# Substitutions in a nanobody against P30636

The target is the protein with UniProt accession P30636.

Target sequence: MSKKLKPFEILEDSCASVCIWLNGEPTAISNRAENLWNKAKYRVATDGAVNEILKRKSFVEWPHIICGDFDSINKQIDTKNAKVVHLPDQDYTDLSKSVQWCLEQKTLTSWEFENIVVLGGLNGRFDHTMSTLSSLIRFVDSQTPVIVLDSRNLVLAVPTGDSNLDVNLEMTTKMCGIIPIVQKETIVSSIGLKYEMENLALEFGKLISTSNEVTTSQVFLKSSSSLIFSIELENWVYKLDSL

Starting nanobody, numbered sequentially along the chain: EVQLVESGGGLVQPGRSLTLSCAASGFTFSSYYYGWYRQAPGKQRELVAAIWEQGLLYLDSVRGRFTISRDNAKNSIYLQMNSLRPEDTALYYCARYTTESVIVKGFDYWGQGTQVTVSS

Folding the sequences together gives this model.
């Protein structure tokens, strides 16, 4: 059975999402991301993100949840009316812990949401970006999709097997990548890309698909392992800078 | 001396077929991967089809009409082009890939090219 992936659904008015704001770099947050945060049914900030949210207080809503390990001077953060959740496990990343906690709320507190959207996971220290990709793969089989977004990128994991990916062509430059980040040979077939793959063996360190291009609003991917799919978003901010 | 020699181009009417061939010499043929590129006047060179140890890649506009293949015994690569259209008119190049390359880029040798012209 083909899995249906609708990553652009998070940008539509009616989508019920949890939005997680990581300890992200300031340049990772666009007007699109601020609107997505404000519209989220549940807003979850890591403890390191609170200062960035305060800087943007005229534009973004306060989080419902502030989570983290609170192991430093950041424990003096004024949480206001947000619920504080302590996630002390040092064996897992902030992203993985936050995603897992949100998923548990579906059963423990009856939270209802269709997507988890992550802001701030793709910039700053490069090892944190690698950790974000690792977390996406870890949650690839979750019934609730996890999607990472910054000002230029929408990134998700694609599971083993057959997947149909809905793409909103108006919101993207169409430039995309299919990255075989799992440490084994990954056989891929596709429909809906400028460069179509037919049982092509991809492997990190051998052959990867970058600078490919989405050509249709529905992209089919058949894969023998999980993949990272990235697609570049339209960036209207730089086009509007007339100086 | 590494050589890739293309042949099989020509002038054909829309809807007809051609087979391009590329004869390789001067290196161990089975150690490499291959592709066909094309360049129309005034346009950038674009990848049309490629063949790796496992799997194939096609430009979406030719998928289902073009078929790439290789024959290791004859040190040759082929491009079967069916249902040709005027927009397929271009100079077609055979190219050799290294084993550690990015799909669209990663070739280290080119042939001289063979002209395909599709005109009514």
């Amino acid at each position: 059975m083909s899995k249906k992936l609708k990553p652009f659904e998070i940008l539509e008015d009616s989508c019920a999402s949890v939005c997680i704001w990581l300890n992200g770099e300031p340049t990772a947050i666009s007007n699109r991301a601020e609107n997505l945060w404000n519209k989220a049914k549940y807003r979850v900030a890591t403890d390191g993100a609170v200062n960035e949210i305060l800087k943007r207080k005229s534009f973004v809503e306060w989080p419902h949840i502030i989570c983290g390990d609170f192991d430093s001077i950041n424990k003096q953060i004024d949480t206001k009316n947000a619920k504080v959740v302590h996630l002390p496990d040092q064996d897992y990343t902030d992203l993985s812990k936050s995603v897992q906690w949100c998923l548990e709320q579906k059963t423990l507190t009856s939270w209802e949401f269709e997507n988890i959207v992550v802001l701030g996971g793709l910039n700053g220290r490069f090892d944190h970006t690698m950790s974000t990709l690792s977390s996406l793969i870890r949650f690839v089989d979750s019934q609730t999709p996890v999607i990472v977004l910054d000002s230029r990128n929408l990134v998700l994991a694609v599971p083993t097997g057959d997947s149909n990916l809905d793409v909103n062509l108006e919101m993207t430059t169409k430039m995309c990548g299919i990255i075989p980040i799992v440490q084994k040979e990954t056989i891929v077939s596709s429909i809906g890309l400028k460069y179509e793959m037919e049982n092509l063996a991809l492997e990190f360190g051998k052959l990867i698909s970058t600078s490919n291009e989405v050509t249709t609003s529905q992209v089919f991917l058949k894969s023998s392992s999980s993949l990272i799919f990235s697609i570049e978003l339209e960036n209207w901010v730089y086009k509007l800078d007339s100086l | 001396e590494v050589q890739l020699v293309e042949s099989g181009g020509g002038l054909v009417q829309p809807g007809r077929s051609l087979t391009l061939s590329c004869a390789a010499s001067g290196f161990t043929f089975s150690s490499y991967y291959y592709g066909w590129y094309r360049q129309a006047p005034g346009k950038q060179r674009e990848l049309v089809a490629a063949i790796w140890e496992q799997g194939l890649l096609y430009l979406d506009s030719v998928r289902g009409r073009f078929t790439i293949s290789r024959d290791n015994a004859k040190n040759s690569i082929y491009l079967q082009m069916n249902s040709l259209r005027p927009e397929d008119t271009a100079l077609y190049y055979c190219a050799r890939y290294t084993t550690e390359s990015v799909i669209v880029k990663g070739f280290d040798y080119w042939g001289q090219g063979t002209q395909v012209t599709v005109s009514s």

All structures and binding effects described here are computed, and none has been measured.

## 1. p.Gln54Ala + p.Tyr58Lys

With p.Gln54Ala + p.Tyr58Lys in CDR2, predicted affinity is essentially unchanged. The binder loses side-chain packing against target Ile187 and Ala201 at position 54, and against target Glu198 at position 58. Both positions keep their backbone hydrogen bonds, to target Ala201 and Glu196 respectively, which may explain the tolerance. The starting design remains the template, the best design so far.

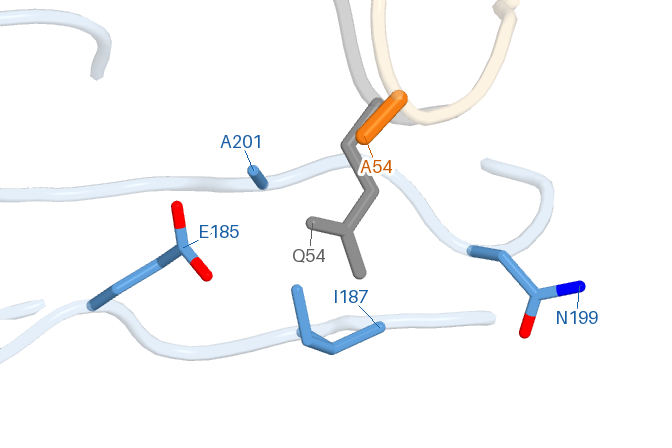
Binder p.Gln54Ala is shown with the old side chain in gray, the new one in orange, and target Glu185, Ile187, Asn199 and Ala201 in blue. These views use one predicted model apiece and draw its polar contacts as dashes; some don't hold up in repeat predictions, and the text doesn't count them.

## 2. p.Gly55Asn

The CDR2 substitution p.Gly55Asn is expected to hurt badly. Binder Gly55 only grazes target Glu198, Asn199 and Leu200, and the mutant cannot be placed reliably on the target. The loop may need a backbone shape that glycine adopts more easily, though no dependable contacts confirm this. The template keeps Gly55.

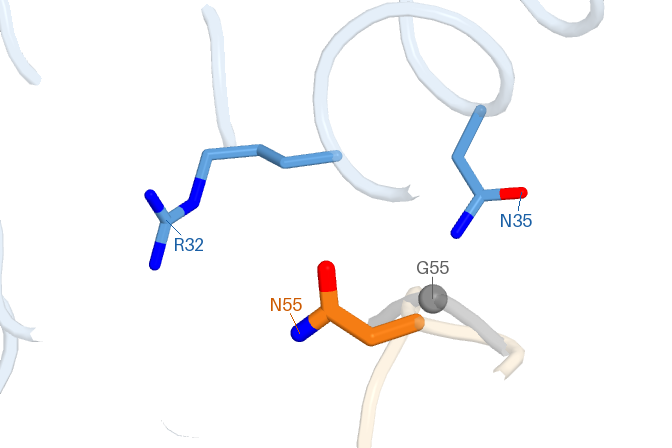
Binder p.Gly55Asn appears near target Arg32 and Asn35, with the template overlaid on the mutant's pose.

## 3. p.Leu57Phe

The p.Leu57Phe mutant is far less likely to bind, by the model. Leu57 in CDR2 rests against target Tyr195, whereas phenylalanine leaves the binding mode uncertain. Both side chains are hydrophobic, so the ring's size or shape is the likelier problem. Leu57 stays.

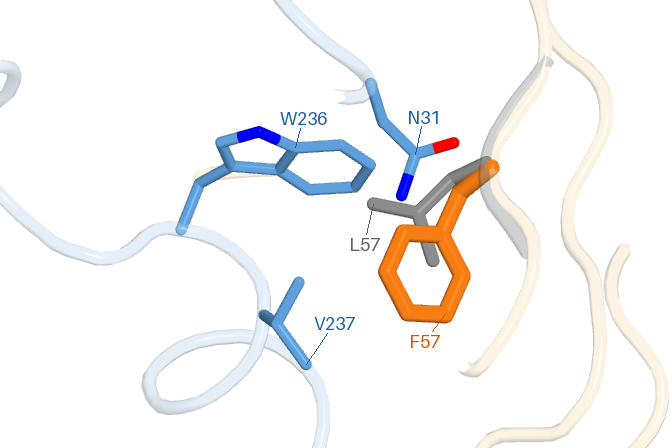
Target Asn31, Trp236 and Val237 are drawn with binder p.Leu57Phe, the template superimposed on the new pose.

## 4. p.Leu56His

Predicted affinity decreases sharply with p.Leu56His. In the template, this CDR2 residue forms a backbone hydrogen bond with target Glu198; the mutant has no trustworthy placement. Histidine offers the same backbone groups, so that bond alone does not explain the loss. The substitution is dropped.

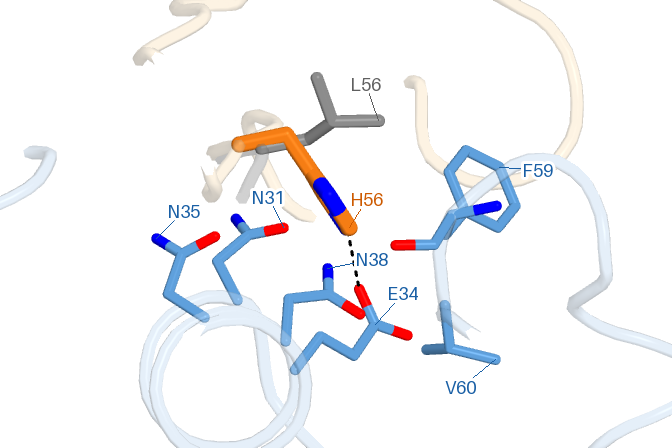
Binder p.Leu56His is shown near target Asn31, Glu34, Asn35 and Phe59, with the template laid over the mutant's pose.

## 5. p.Gln54Lys + p.Leu59Ile

The CDR2 mutant p.Gln54Lys + p.Leu59Ile is predicted to bind better. Binder Lys54 preserves the packing and backbone bond with target Ala201, and trades contact with target Ile187 for packing and a salt bridge with Glu185 in a target loop. Binder Ile59 lies against target Lys194 and Tyr195, as leucine does. The new charge pair is a plausible contributor, but neither substitution is tested alone. This mutant becomes the template.

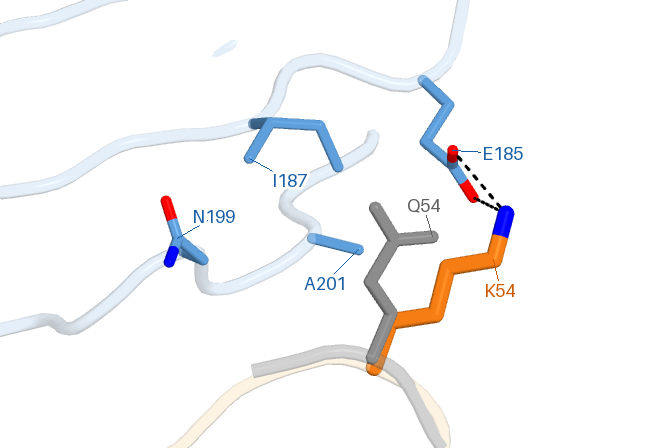
Binder p.Gln54Lys is drawn among target Glu185, Ile187, Asn199 and Ala201.

## 6. p.Leu57Trp + p.Ile59Leu

Combining p.Leu57Trp + p.Ile59Leu is expected to give a much weaker binder. Template Leu57 meets target Tyr195, and template Ile59 meets target Lys194 and Tyr195, but the mutant yields no credible complex. The starting design accommodates leucine at 59, so suspicion falls on tryptophan. As with phenylalanine, an aromatic ring at 57 may be too bulky. Neither substitution is kept.

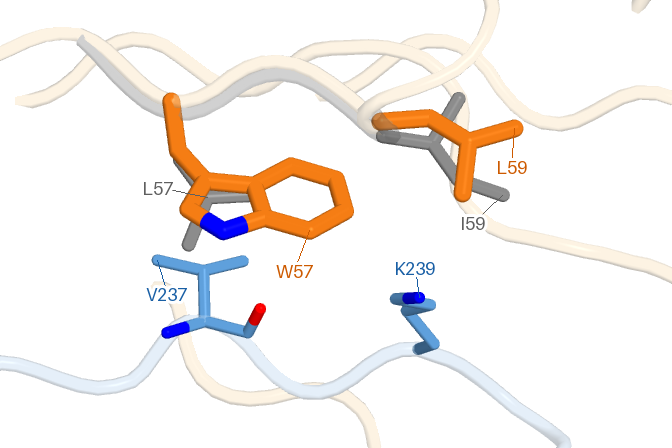
Binder p.Leu57Trp + p.Ile59Leu appears with target Val237 and Lys239, the template overlaid on the new pose.

## 7. p.Leu56His

On the template carrying Lys54 and Ile59, p.Leu56His is predicted to bind worse. This time the backbone bond to target Glu198 persists. Binder Tyr97 also gains contact with target Leu207, and binder Ile103 with target Leu200 and Ile208. These additions do not account for the decline, and the template retains Leu56.

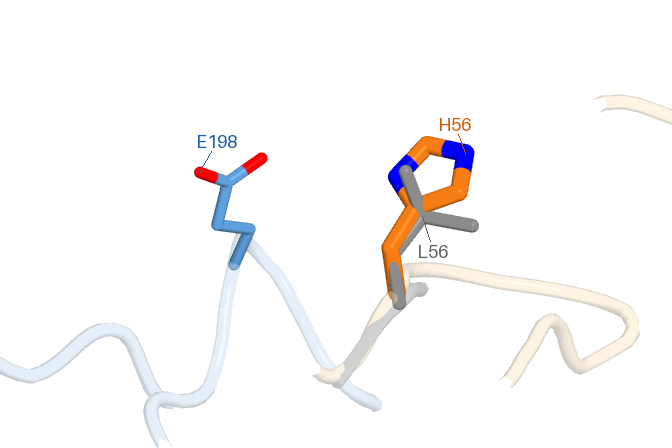
Binder p.Leu56His is shown beside target Glu198.

## 8. p.Glu100Ala

In CDR3, p.Glu100Ala is expected neither to help nor to hurt. Binder Glu100 only brushes target Lys206, and alanine makes similarly faint contact with target Lys206 and Leu207, suggesting that the negative charge contributes little. Elsewhere, binder Ser101 gains a backbone bond to target Ile208, while binder Ile59 loses its packing with target Tyr195. The template is unchanged.

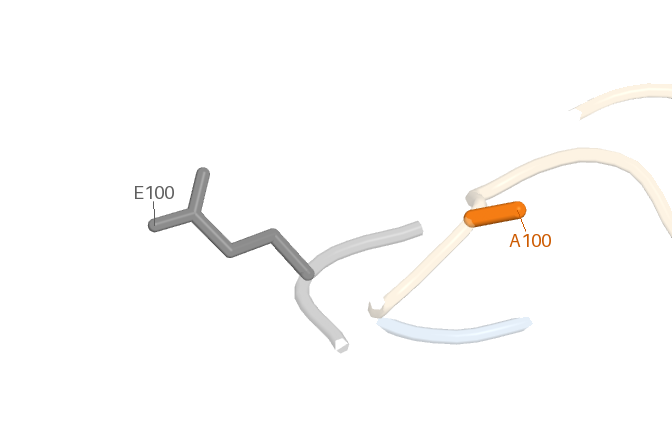
Binder p.Glu100Ala is shown with the template superimposed on the new pose and no target residue near enough to draw.

## 9. p.Glu100Gly

Predicted affinity increases slightly with p.Glu100Gly. Like glutamate, glycine scarcely reaches target Lys206, and the gains lie further along CDR3. Binder Ser101 and Ile103 form backbone bonds with target Ile208, and Ile103 also settles against target Leu200. Since alanine removes the same charge without benefit, glycine's backbone freedom may help the loop lie along the target strand. Gly100 joins the template.

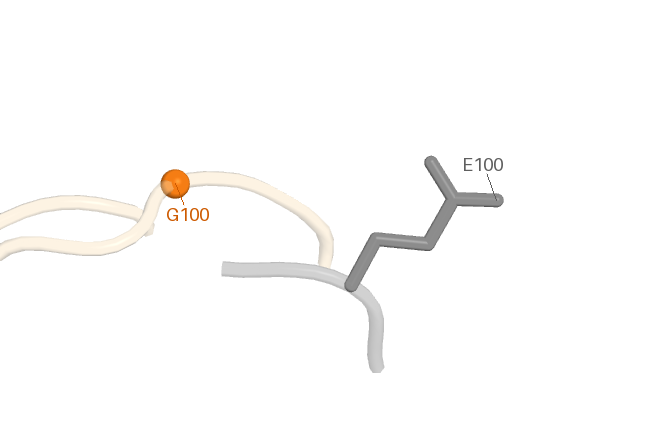
Binder p.Glu100Gly appears with the template laid over the mutant's pose and no target residue within drawing range.

## 10. p.Leu56Lys

The p.Leu56Lys mutant is about as likely to bind as the template, by the model. Lysine maintains the backbone bond to target Glu198 but forms no salt bridge with it, and binder Arg63 loses its own bridge to that glutamate. Position 56 thus accepts leucine or lysine more readily than histidine, perhaps because flexible chains fit better than a ring. Leu56 stays.

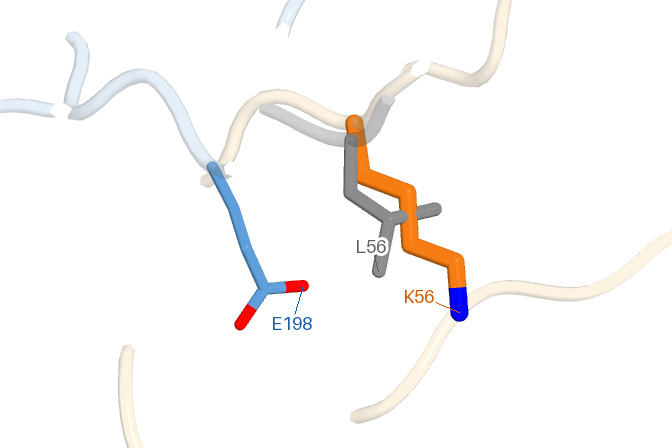
Target Glu198 is drawn next to binder p.Leu56Lys.

## 11. p.Trp52Tyr

The CDR2 substitution p.Trp52Tyr is expected to help. Tyrosine covers the same hydrophobic target residues as tryptophan, Leu200 and Leu207, while binder Ile103 gives up packing with target Leu200 and Ile208. The smaller ring may suit this patch better, although the contacts show no clear cause. The mutant becomes the template.

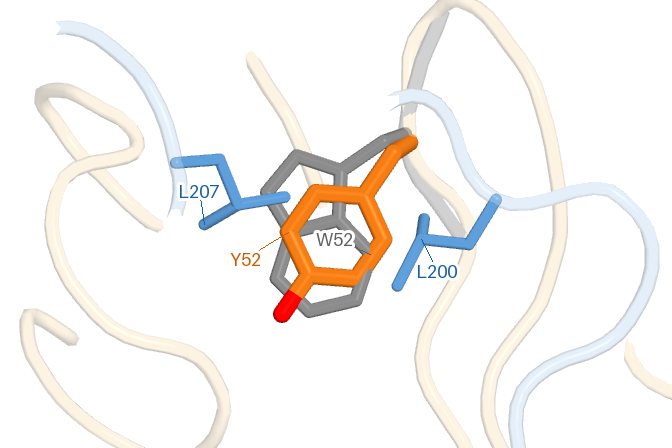
Binder p.Trp52Tyr is shown with target Leu200 and Leu207.

## 12. p.Ile103Val

Shortening a CDR3 side chain with p.Ile103Val leaves predicted affinity about level. Binder Ile103 sits against target Leu207 and Ser209 and bonds to the backbone of Ile208. Valine instead contacts target Tyr195 and Ser211, while binder Val104 loses its contact with that tyrosine. The loop appears to exchange one workable arrangement for another. The template keeps Ile103.

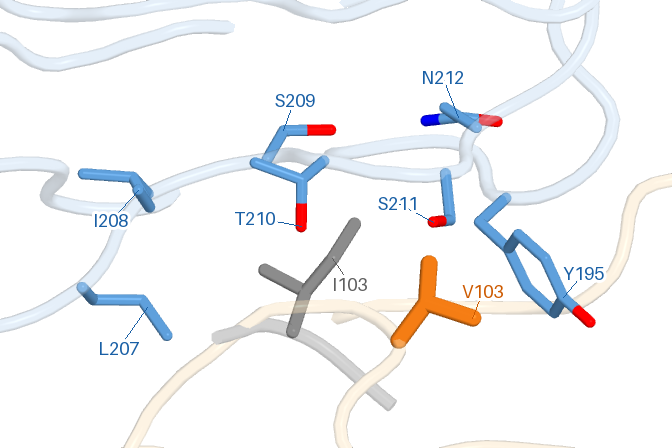
Binder p.Ile103Val is drawn with target Tyr195 and the stretch from Leu207 to Asn212.

## 13. p.Tyr58Asn + p.Val102Met

The mutant p.Tyr58Asn + p.Val102Met is expected to be a weaker binder. Asn58 in CDR2 retains the backbone bond to target Glu196. Met102 in CDR3, like valine, only skims target Leu207, Ile208 and Thr210, adding a light touch on Ser211. Binder Ile59 shifts from target Lys194 to Tyr195. The loss cannot be assigned to either substitution, and both are dropped.

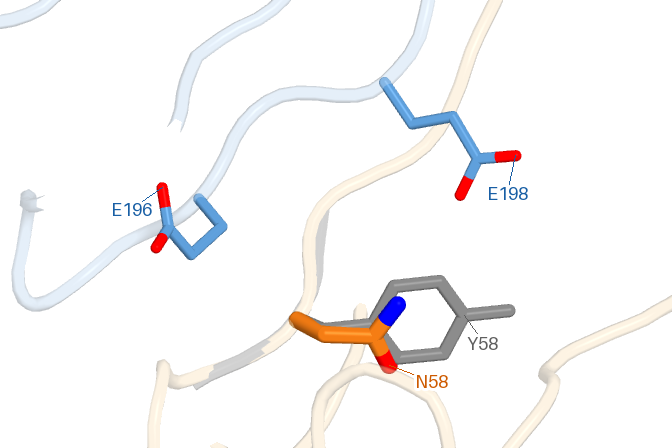
Binder p.Tyr58Asn appears beside target Glu196 and Glu198.

## 14. p.Tyr58His + p.Val102Trp

With p.Tyr58His + p.Val102Trp, the nanobody is predicted to bind about as well as the template. Binder His58 keeps the backbone bond to target Glu196 and adds packing and further hydrogen bonding there. Binder Trp102 presses against target Ile208 and Thr210, which valine hardly reaches. Losses may offset these gains: binder Ile59 and Asp60 no longer pack with target Lys194, nor binder Arg63 with target Glu196. The template stands.

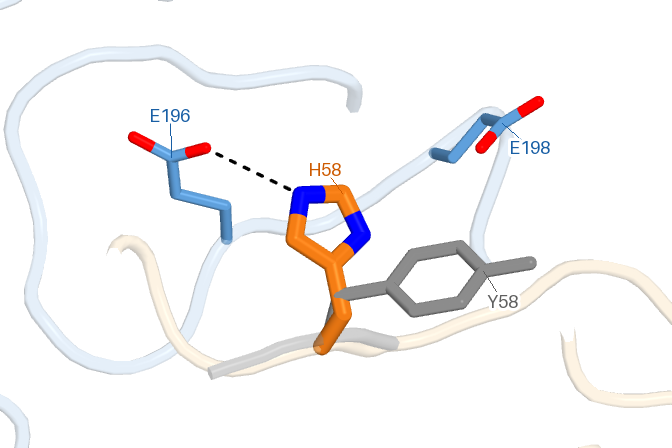
Target Glu196 and Glu198 are shown with binder p.Tyr58His.

## The best design and what the predictions favor

Mutant 11 is the best overall. It carries p.Trp52Tyr + p.Gln54Lys + p.Leu59Ile + p.Glu100Gly and is predicted to bind far better than the start, with a confidently modelled interface.

Final sequence: EVQLVESGGGLVQPGRSLTLSCAASGFTFSSYYYGWYRQAPGKQRELVAAIYEKGLLYIDSVRGRFTISRDNAKNSIYLQMNSLRPEDTALYYCARYTTGSVIVKGFDYWGQGTQVTVSS

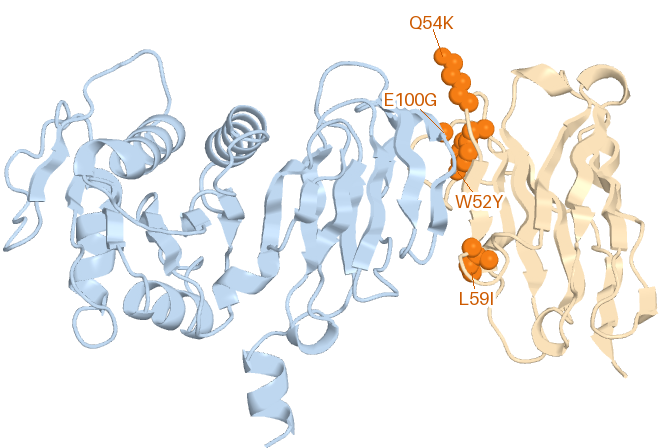
The final complex shows the target in pale blue, the binder in pale orange, and side chains that differ from the start as orange spheres.

The predictions favor a binder that pairs its backbone with the target's strands and their adjoining residues. Binder Lys54, Leu56, Tyr58 and Asp60 bond to target Ala201, Glu198, Glu196 and Lys194 respectively, while binder Ser101 and Ile103 bond to target Ile208.

Hydrophobic contacts support this pairing. Tyrosine is preferred to tryptophan at binder position 52, over target Leu200 and Leu207, and the aliphatic binder residues Leu57 and Val104 meet target Tyr195. Positive side chains complement the target's glutamates: framework Arg63 bridges to Glu196 and Glu198, and binder Lys54, favored together with Ile59, bridges to Glu185. In CDR3, glycine has a slight edge at 100, and either isoleucine or valine serves at 103.

The predictions argue against aromatic rings at binder position 57, asparagine in place of Gly55, histidine at 56, and the combination of Asn58 with Met102.